Student: The target is a thioredoxin domain-containing protein from Pseudomonas.

Target sequence: MGIAKDVITSIEDYQSMLASNRIVFLLFVMPDCPPCAKAVKLFEPIADTYDSIIKSMVLETAKTPRLPVEINSTPTLVTYVEGKVMEVIKGFGSWETQEQTLTEIFRRYARQRAPGEPA

Starting binder: NKLSEKEISDLAEFAIFSYENNMKPKPGPYAGYSAEEVERGIAAYKLALELKKENPKMSKKELKRRLRELLKQ

Here is the predicted structure of the unmutated complex.
Amino acid sequence: MGIAKDVITSIEDYQSMLASNRIVFLLFVMPDCPPCAKAVKLFEPIADTYDSIIKSMVLETAKTPRLPVEINSTPTLVTYVEGKVMEVIKGFGSWETQEQTLTEIFRRYARQRAPGEPA
Amino acid sequence: NKLSEKEISDLAEFAIFSYENNMKPKPGPYAGYSAEEVERGIAAYKLALELKKENPKMSKKELKRRLRELLKQ
């Protein structure tokens, strides 16, 4: 119940968000899903660290309108660069290494700006 | 023993996290899990419930140790 913090209510919201942000991470979750809750607890502090570069949202599948990306299991992270889906990452590996996995994903995308290229 | 140390560690973490957060895991499509792995996780959760019922003041560290021992069978 307190897992998802964000809402996209329409395709227009989705499209506007993608148009306004070069890099977007959408983490799709469901209630009563322990891997989802664990993922959210790890994802949120890391996402806060990168919020000037990567727009991140935690979305509950049942409360999100149908999007042009298929989500058939949770937790699933969908990454976007300039509005294009780059990866659909289904789970984050073992429980003891998930934080490292998530951190490396954020770092990898944060580095896609060329050195010296302004935001 | 047919479960690896990694599998045992993941099952224990799943079960303990579920217990500590008052989550009753349901069968469902968890990303990165087979249906069998979800069932093992639910069984591990039930084991954690039984261990805590037997000793409600058991520390997290001791619960994890006991659970890992049971899962090695």

Tutor: All structures and binding changes here are computed predictions, unconfirmed by measurement.

Student: What is the expected outcome of p.Ala31Gly, with the starting binder as the reference?

Tutor: Binding is likely much impaired. The binder's loop residue Ala31 rests against the target's Ser73, Thr74, Pro75 and Lys90. Glycine keeps the backbone hydrogen bond to Thr74 but loses the packing, and the binder's Pro29 loses its own bond to Thr74. Removing the methyl group probably leaves a gap and a floppier loop.

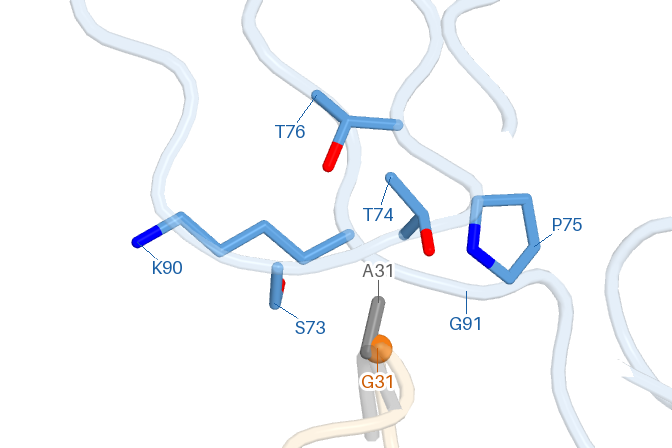
The p.Ala31Gly site, with the old side chain gray, the new residue orange and target residues, including Ser73, Thr74, Pro75 and Lys90, blue. Only one of the repeated predictions is pictured each time, with dashes for its possible hydrogen bonds; some don't hold up in repeat predictions, and the text doesn't count them.

Student: Is complex formation favoured or disfavoured by p.Met23Ile with p.Asn55Asp?

Tutor: Favoured, in the prediction, so this mutant becomes the reference. Both positions are in binder loops. Met23 touches the target's Asp32, Cys33, Pro34 and Ala37, while isoleucine keeps only Asp32 and Pro34. Position 55 has no lasting target contact either way. A stiffer, branched side chain may settle more easily beside Pro34, but neither mutation can be credited separately.

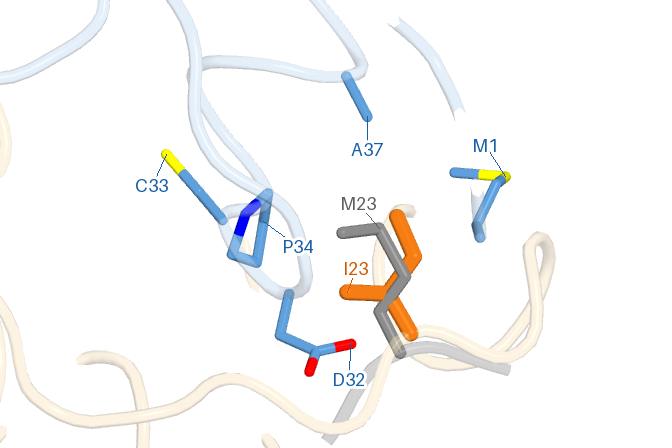
The p.Met23Ile site beside the target's Asp32, Cys33, Pro34 and Ala37.

Student: With p.Glu54Lys, is binding tightened or loosened?

Tutor: Tightened, by the look of the model, and the mutation joins the reference. Position 54, in the binder's second helix, makes no persistent contact with the target as either residue, so contacts don't explain the gain. Reversing the charge might help the helix or longer-range electrostatics.

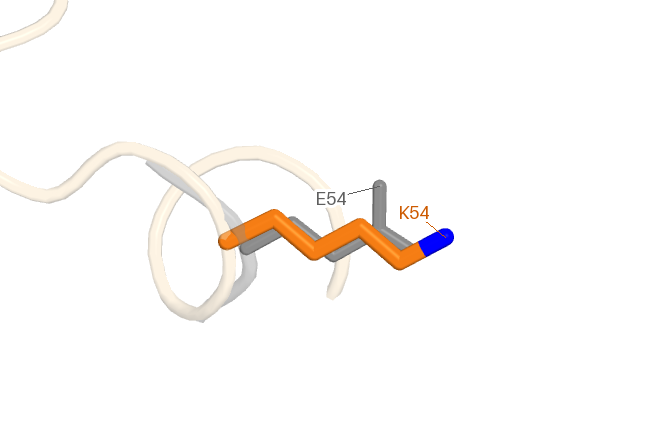
The p.Glu54Lys site, with no target residue near enough to draw.

Student: How's binding affected by p.Glu13Asp?

Tutor: Very negatively, the prediction says. Glu13, in the binder's first helix, leans on the target's Trp95. Aspartate still does, but its shorter side chain puts negative charge near the target's Glu96. Repulsion is a plausible cause, and aspartate also suits helices less well.

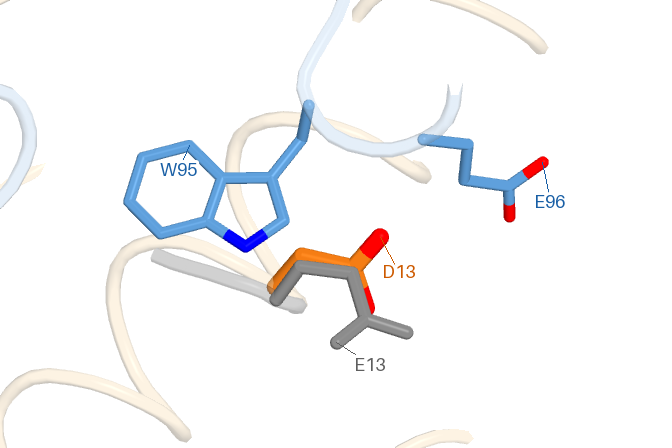
The p.Glu13Asp site with the target's Trp95 and Glu96.

Student: Is the mutant with p.Asp10Glu and p.Ala31Gly an upgrade or a downgrade?

Tutor: A predicted downgrade. At position 10 in the binder's first helix, glutamate preserves aspartate's contacts with the target's Ser94 and Trp95. Gly31 again keeps its backbone bond while giving up the packing around the target's Thr74, which makes it the likelier cause.

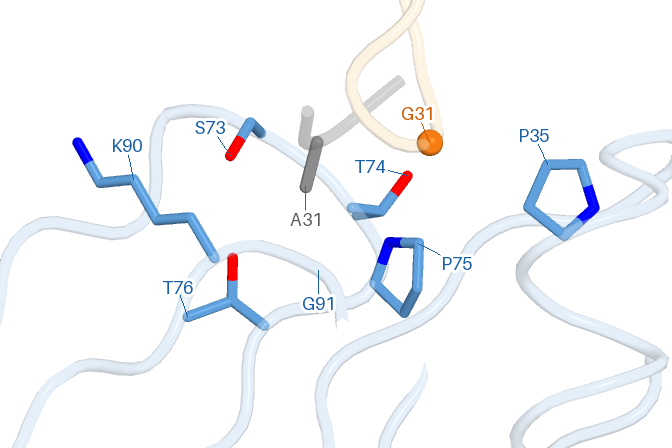
The p.Ala31Gly site facing the target's Ser73, Thr74, Pro75 and Lys90.

Student: What about p.Phe17Thr with p.Gly32Ala? Worth it?

Tutor: Probably not; binding is predicted to fall sharply. From the binder's first helix, Phe17 spreads across the target's Ala37, Lys38, Lys41 and Trp95, whereas the small threonine reaches only Pro34 and Trp95. Binder loop position 32 grazes the target's Lys90 before and after, and neighbouring Ala31 loses contact with the target's Ser73. Losing the ring looks costly, though both mutations may contribute.

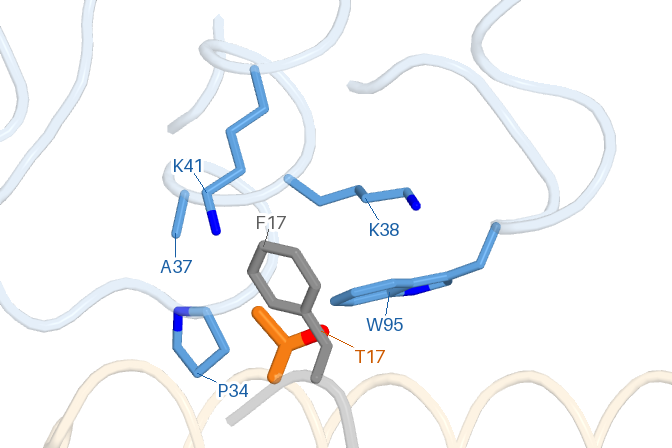
The p.Phe17Thr site among the target's Pro34, Ala37, Lys38, Lys41 and Trp95.

Student: What should I expect from p.Ala31Asp relative to the reference?

Tutor: Binding is likely severely impaired. The mutant has no reliable modelled placement on the target, so its contacts can't be described. Alanine's snug site by the target's Thr74 and Pro75 presumably cannot take a larger, charged group, even with Lys90 nearby.

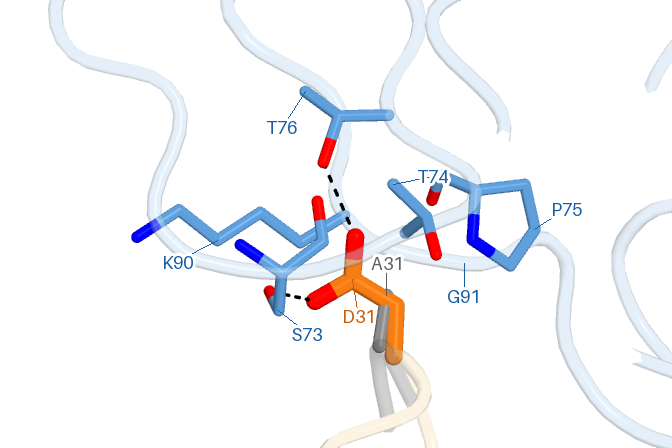
The p.Ala31Asp site with the target's Ser73, Thr74, Pro75 and Lys90.

Student: Do p.Lys6Asp and p.Ser18Asn together favour or disfavour the complex?

Tutor: They strongly disfavour it in the model. Both lie in the binder's first helix. Lys6 brushes the target's Ser94, while aspartate has no regular partner. Ser18 sits against the target's Pro34, while asparagine instead hydrogen-bonds to the backbone of the target's Pro31. The binder also docks differently, so the new bond may come at the expense of the overall fit. Neither mutation can be singled out.

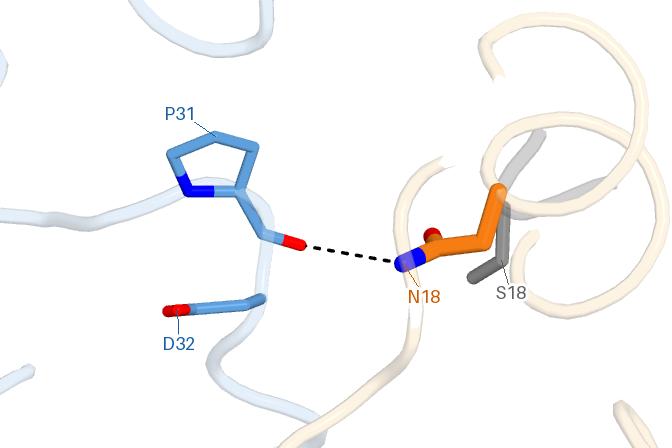
The p.Ser18Asn site by the target's Pro31 and Asp32, with the old binder laid onto the new pose.

Student: Does p.Gly32Thr tighten or loosen binding?

Tutor: It is predicted to loosen it greatly. Glycine only skims the target's Lys90, and threonine adds glancing contacts with Gly91, Phe92 and Gly93. The binder's Ala31 loses the target's Ser73, as in the mutant carrying Ala32. A side chain here may distort a loop that relies on glycine's backbone freedom.

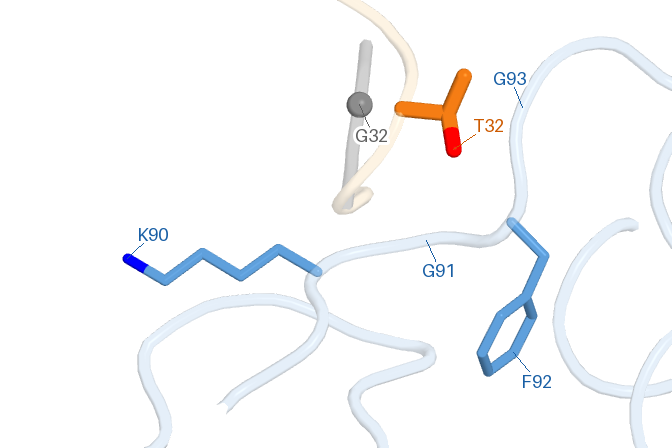
The p.Gly32Thr site alongside the target's Lys90, Gly91, Phe92 and Gly93.

Student: How does p.Phe17Leu affect binding?

Tutor: Negatively, with a large computed drop. Leucine touches all of phenylalanine's target partners and adds Pro34, though the binder's Lys26 loses its backbone hydrogen bond with the target's Asp32. The local contacts don't explain such a drop. Perhaps the flat ring seats the binder in a way that a branched hydrophobic group cannot.

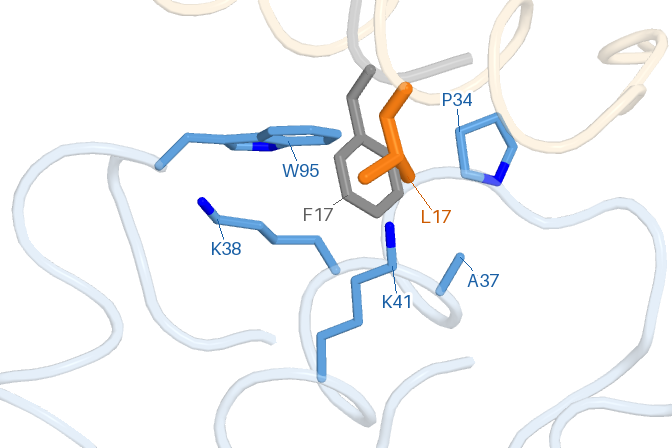
The p.Phe17Leu site with the target's Pro34, Ala37, Lys38, Lys41 and Trp95.

Student: Is p.Ile23Val with p.Pro25Phe an upgrade or a downgrade?

Tutor: A large downgrade, as modelled. In this binder loop, valine keeps isoleucine's contacts with the target's Asp32 and Pro34 and adds Ala37, while phenylalanine meets Pro34 as proline does. Farther along, the binder's Ala31 parts from the target's Ser73. Losing proline's rigidity could reshape the loop, but the two effects aren't separated.

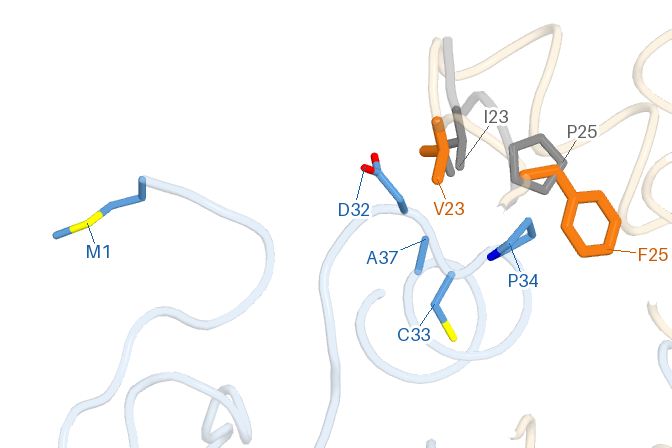
The p.Ile23Val and p.Pro25Phe sites near the target's Asp32, Pro34 and Ala37.

Student: Is p.Asp10Glu alone worth it?

Tutor: Not for binding; little change is expected, and the reference stays. Either acid lies against the target's Ser94 and Trp95 and hydrogen-bonds to the Trp95 backbone. The extra length seems tolerated, which points to p.Ala31Gly as the harmful part of the earlier pair.

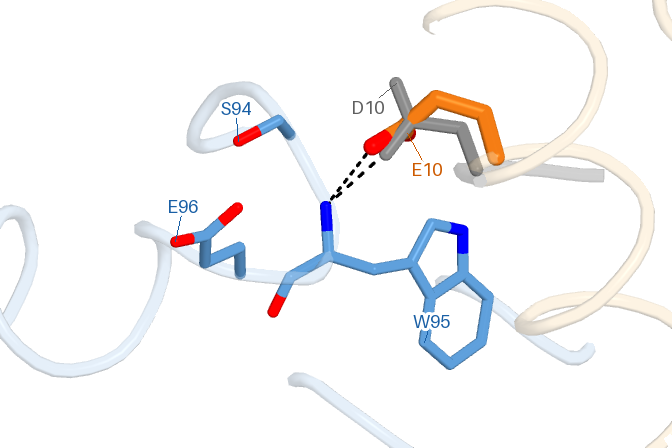
The p.Asp10Glu site beside the target's Ser94, Trp95 and Glu96.

Student: What is the expected outcome of p.Phe17Val?

Tutor: Binding is likely far weaker than the reference's. Valine touches the target's Pro34 and Trp95 but loses Ala37, Lys38 and Lys41, apparently too short to stand in for the ring. The binder's Asp10 gains a hydrogen bond to the target's Ser94, while its Lys26 loses the backbone bond to the target's Asp32.

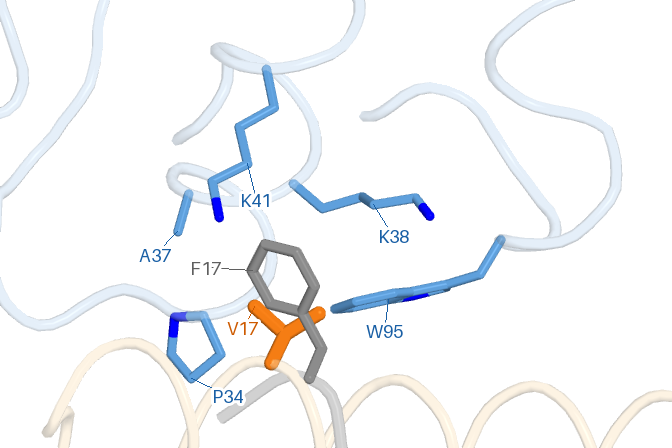
The p.Phe17Val site facing the target's Pro34, Ala37, Lys38, Lys41 and Trp95.

Student: Is complex formation favoured or disfavoured by p.Glu13Phe with p.Ile23Trp?

Tutor: Heavily disfavoured, by prediction. In the reference, Glu13 meets the target's Trp95, and Ile23 meets its Asp32 and Pro34. No trustworthy arrangement emerges for the mutant, so crowding by either bulky ring is only a guess.

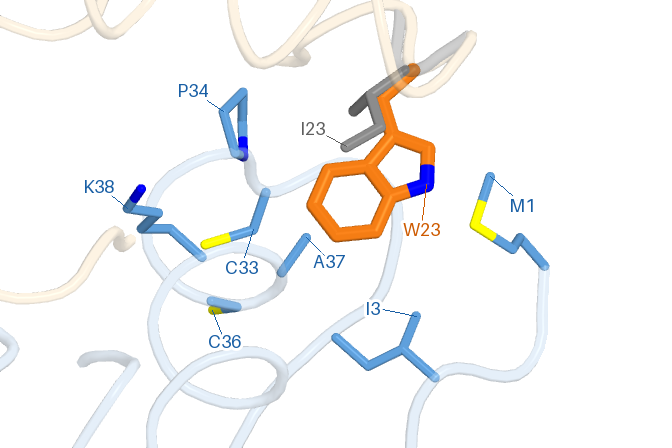
The p.Ile23Trp site near the target's Cys33, Pro34 and Ala37, with the mutant laid onto the earlier design's pose.

Student: With p.Glu13Pro and p.Lys26Ser, is binding tightened or loosened?

Tutor: Loosened, going by the model. Proline retains the contact with the target's Trp95 but tends to strain a helix. At binder loop position 26, serine keeps the backbone bond with the target's Asp32 and adds a hydrogen bond to that backbone, yet loses lysine's packing and salt bridge. Either change could account for the decline.

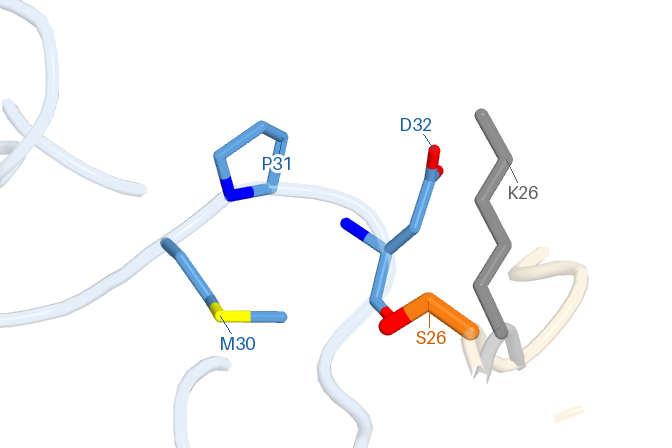
The p.Lys26Ser site with the target's Met30, Pro31 and Asp32.

Student: How's binding affected by p.Phe17Asn?

Tutor: Negatively, and the predicted loss is large. Of the ring's target partners, the small, polar asparagine keeps only Trp95. The binder's Asp10 gains a hydrogen bond to the target's Ser94, and its Ile23 picks up Cys33. However, the binder's Asn21 loses a hydrogen bond to the target's Lys41, its Pro25 leaves Pro34, and its Lys26 loses the backbone bond to Asp32. This again suggests that the ring positions the surrounding interface.

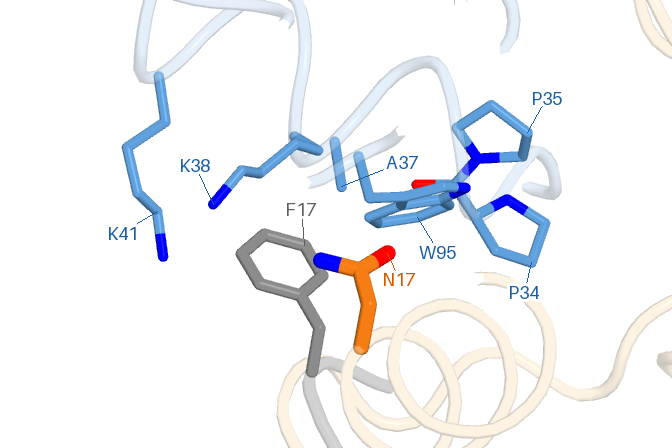
The p.Phe17Asn site among the target's Pro34, Ala37, Lys38, Lys41 and Trp95.

Student: Which design comes out best overall?

Tutor: The one carrying p.Met23Ile, p.Glu54Lys and p.Asn55Asp. It is predicted to bind far better than the starting binder, and its interface is modelled with confidence.

Final sequence: NKLSEKEISDLAEFAIFSYENNIKPKPGPYAGYSAEEVERGIAAYKLALELKKKDPKMSKKELKRRLRELLKQ

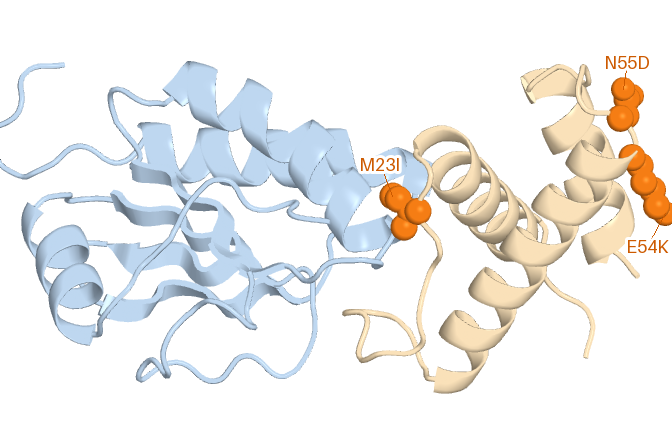
The whole final complex, with the target pale blue, the binder pale orange and side chains that differ from the start as orange spheres.

Student: So what does this target want from a binder?

Tutor: The predictions favour a first helix that covers the target's Trp95 and the stretch from Pro34 to Lys41. Binder position 17 does best as phenylalanine, with smaller hydrophobic and polar replacements faring badly. Position 10 takes either acid, while position 13 prefers glutamate to aspartate near the target's Glu96. The binder's Phe14, Tyr30 and Tyr33 add rings around the target's Pro35, though no mutant tests them.

In the binder's loop, they favour a small alanine at 31, bonded to the backbone of the target's Thr74, and glycine at 32. Ile23, Pro25 and Lys26, with its salt bridge to the target's Asp32, look worth keeping, although that evidence comes from paired mutations. Away from the interface, Lys54 is predicted to help, while Asp55's own contribution is unknown. The changes to avoid are removing the ring at 17, shrinking or charging 31, and adding bulk at 32, even when new contacts appear.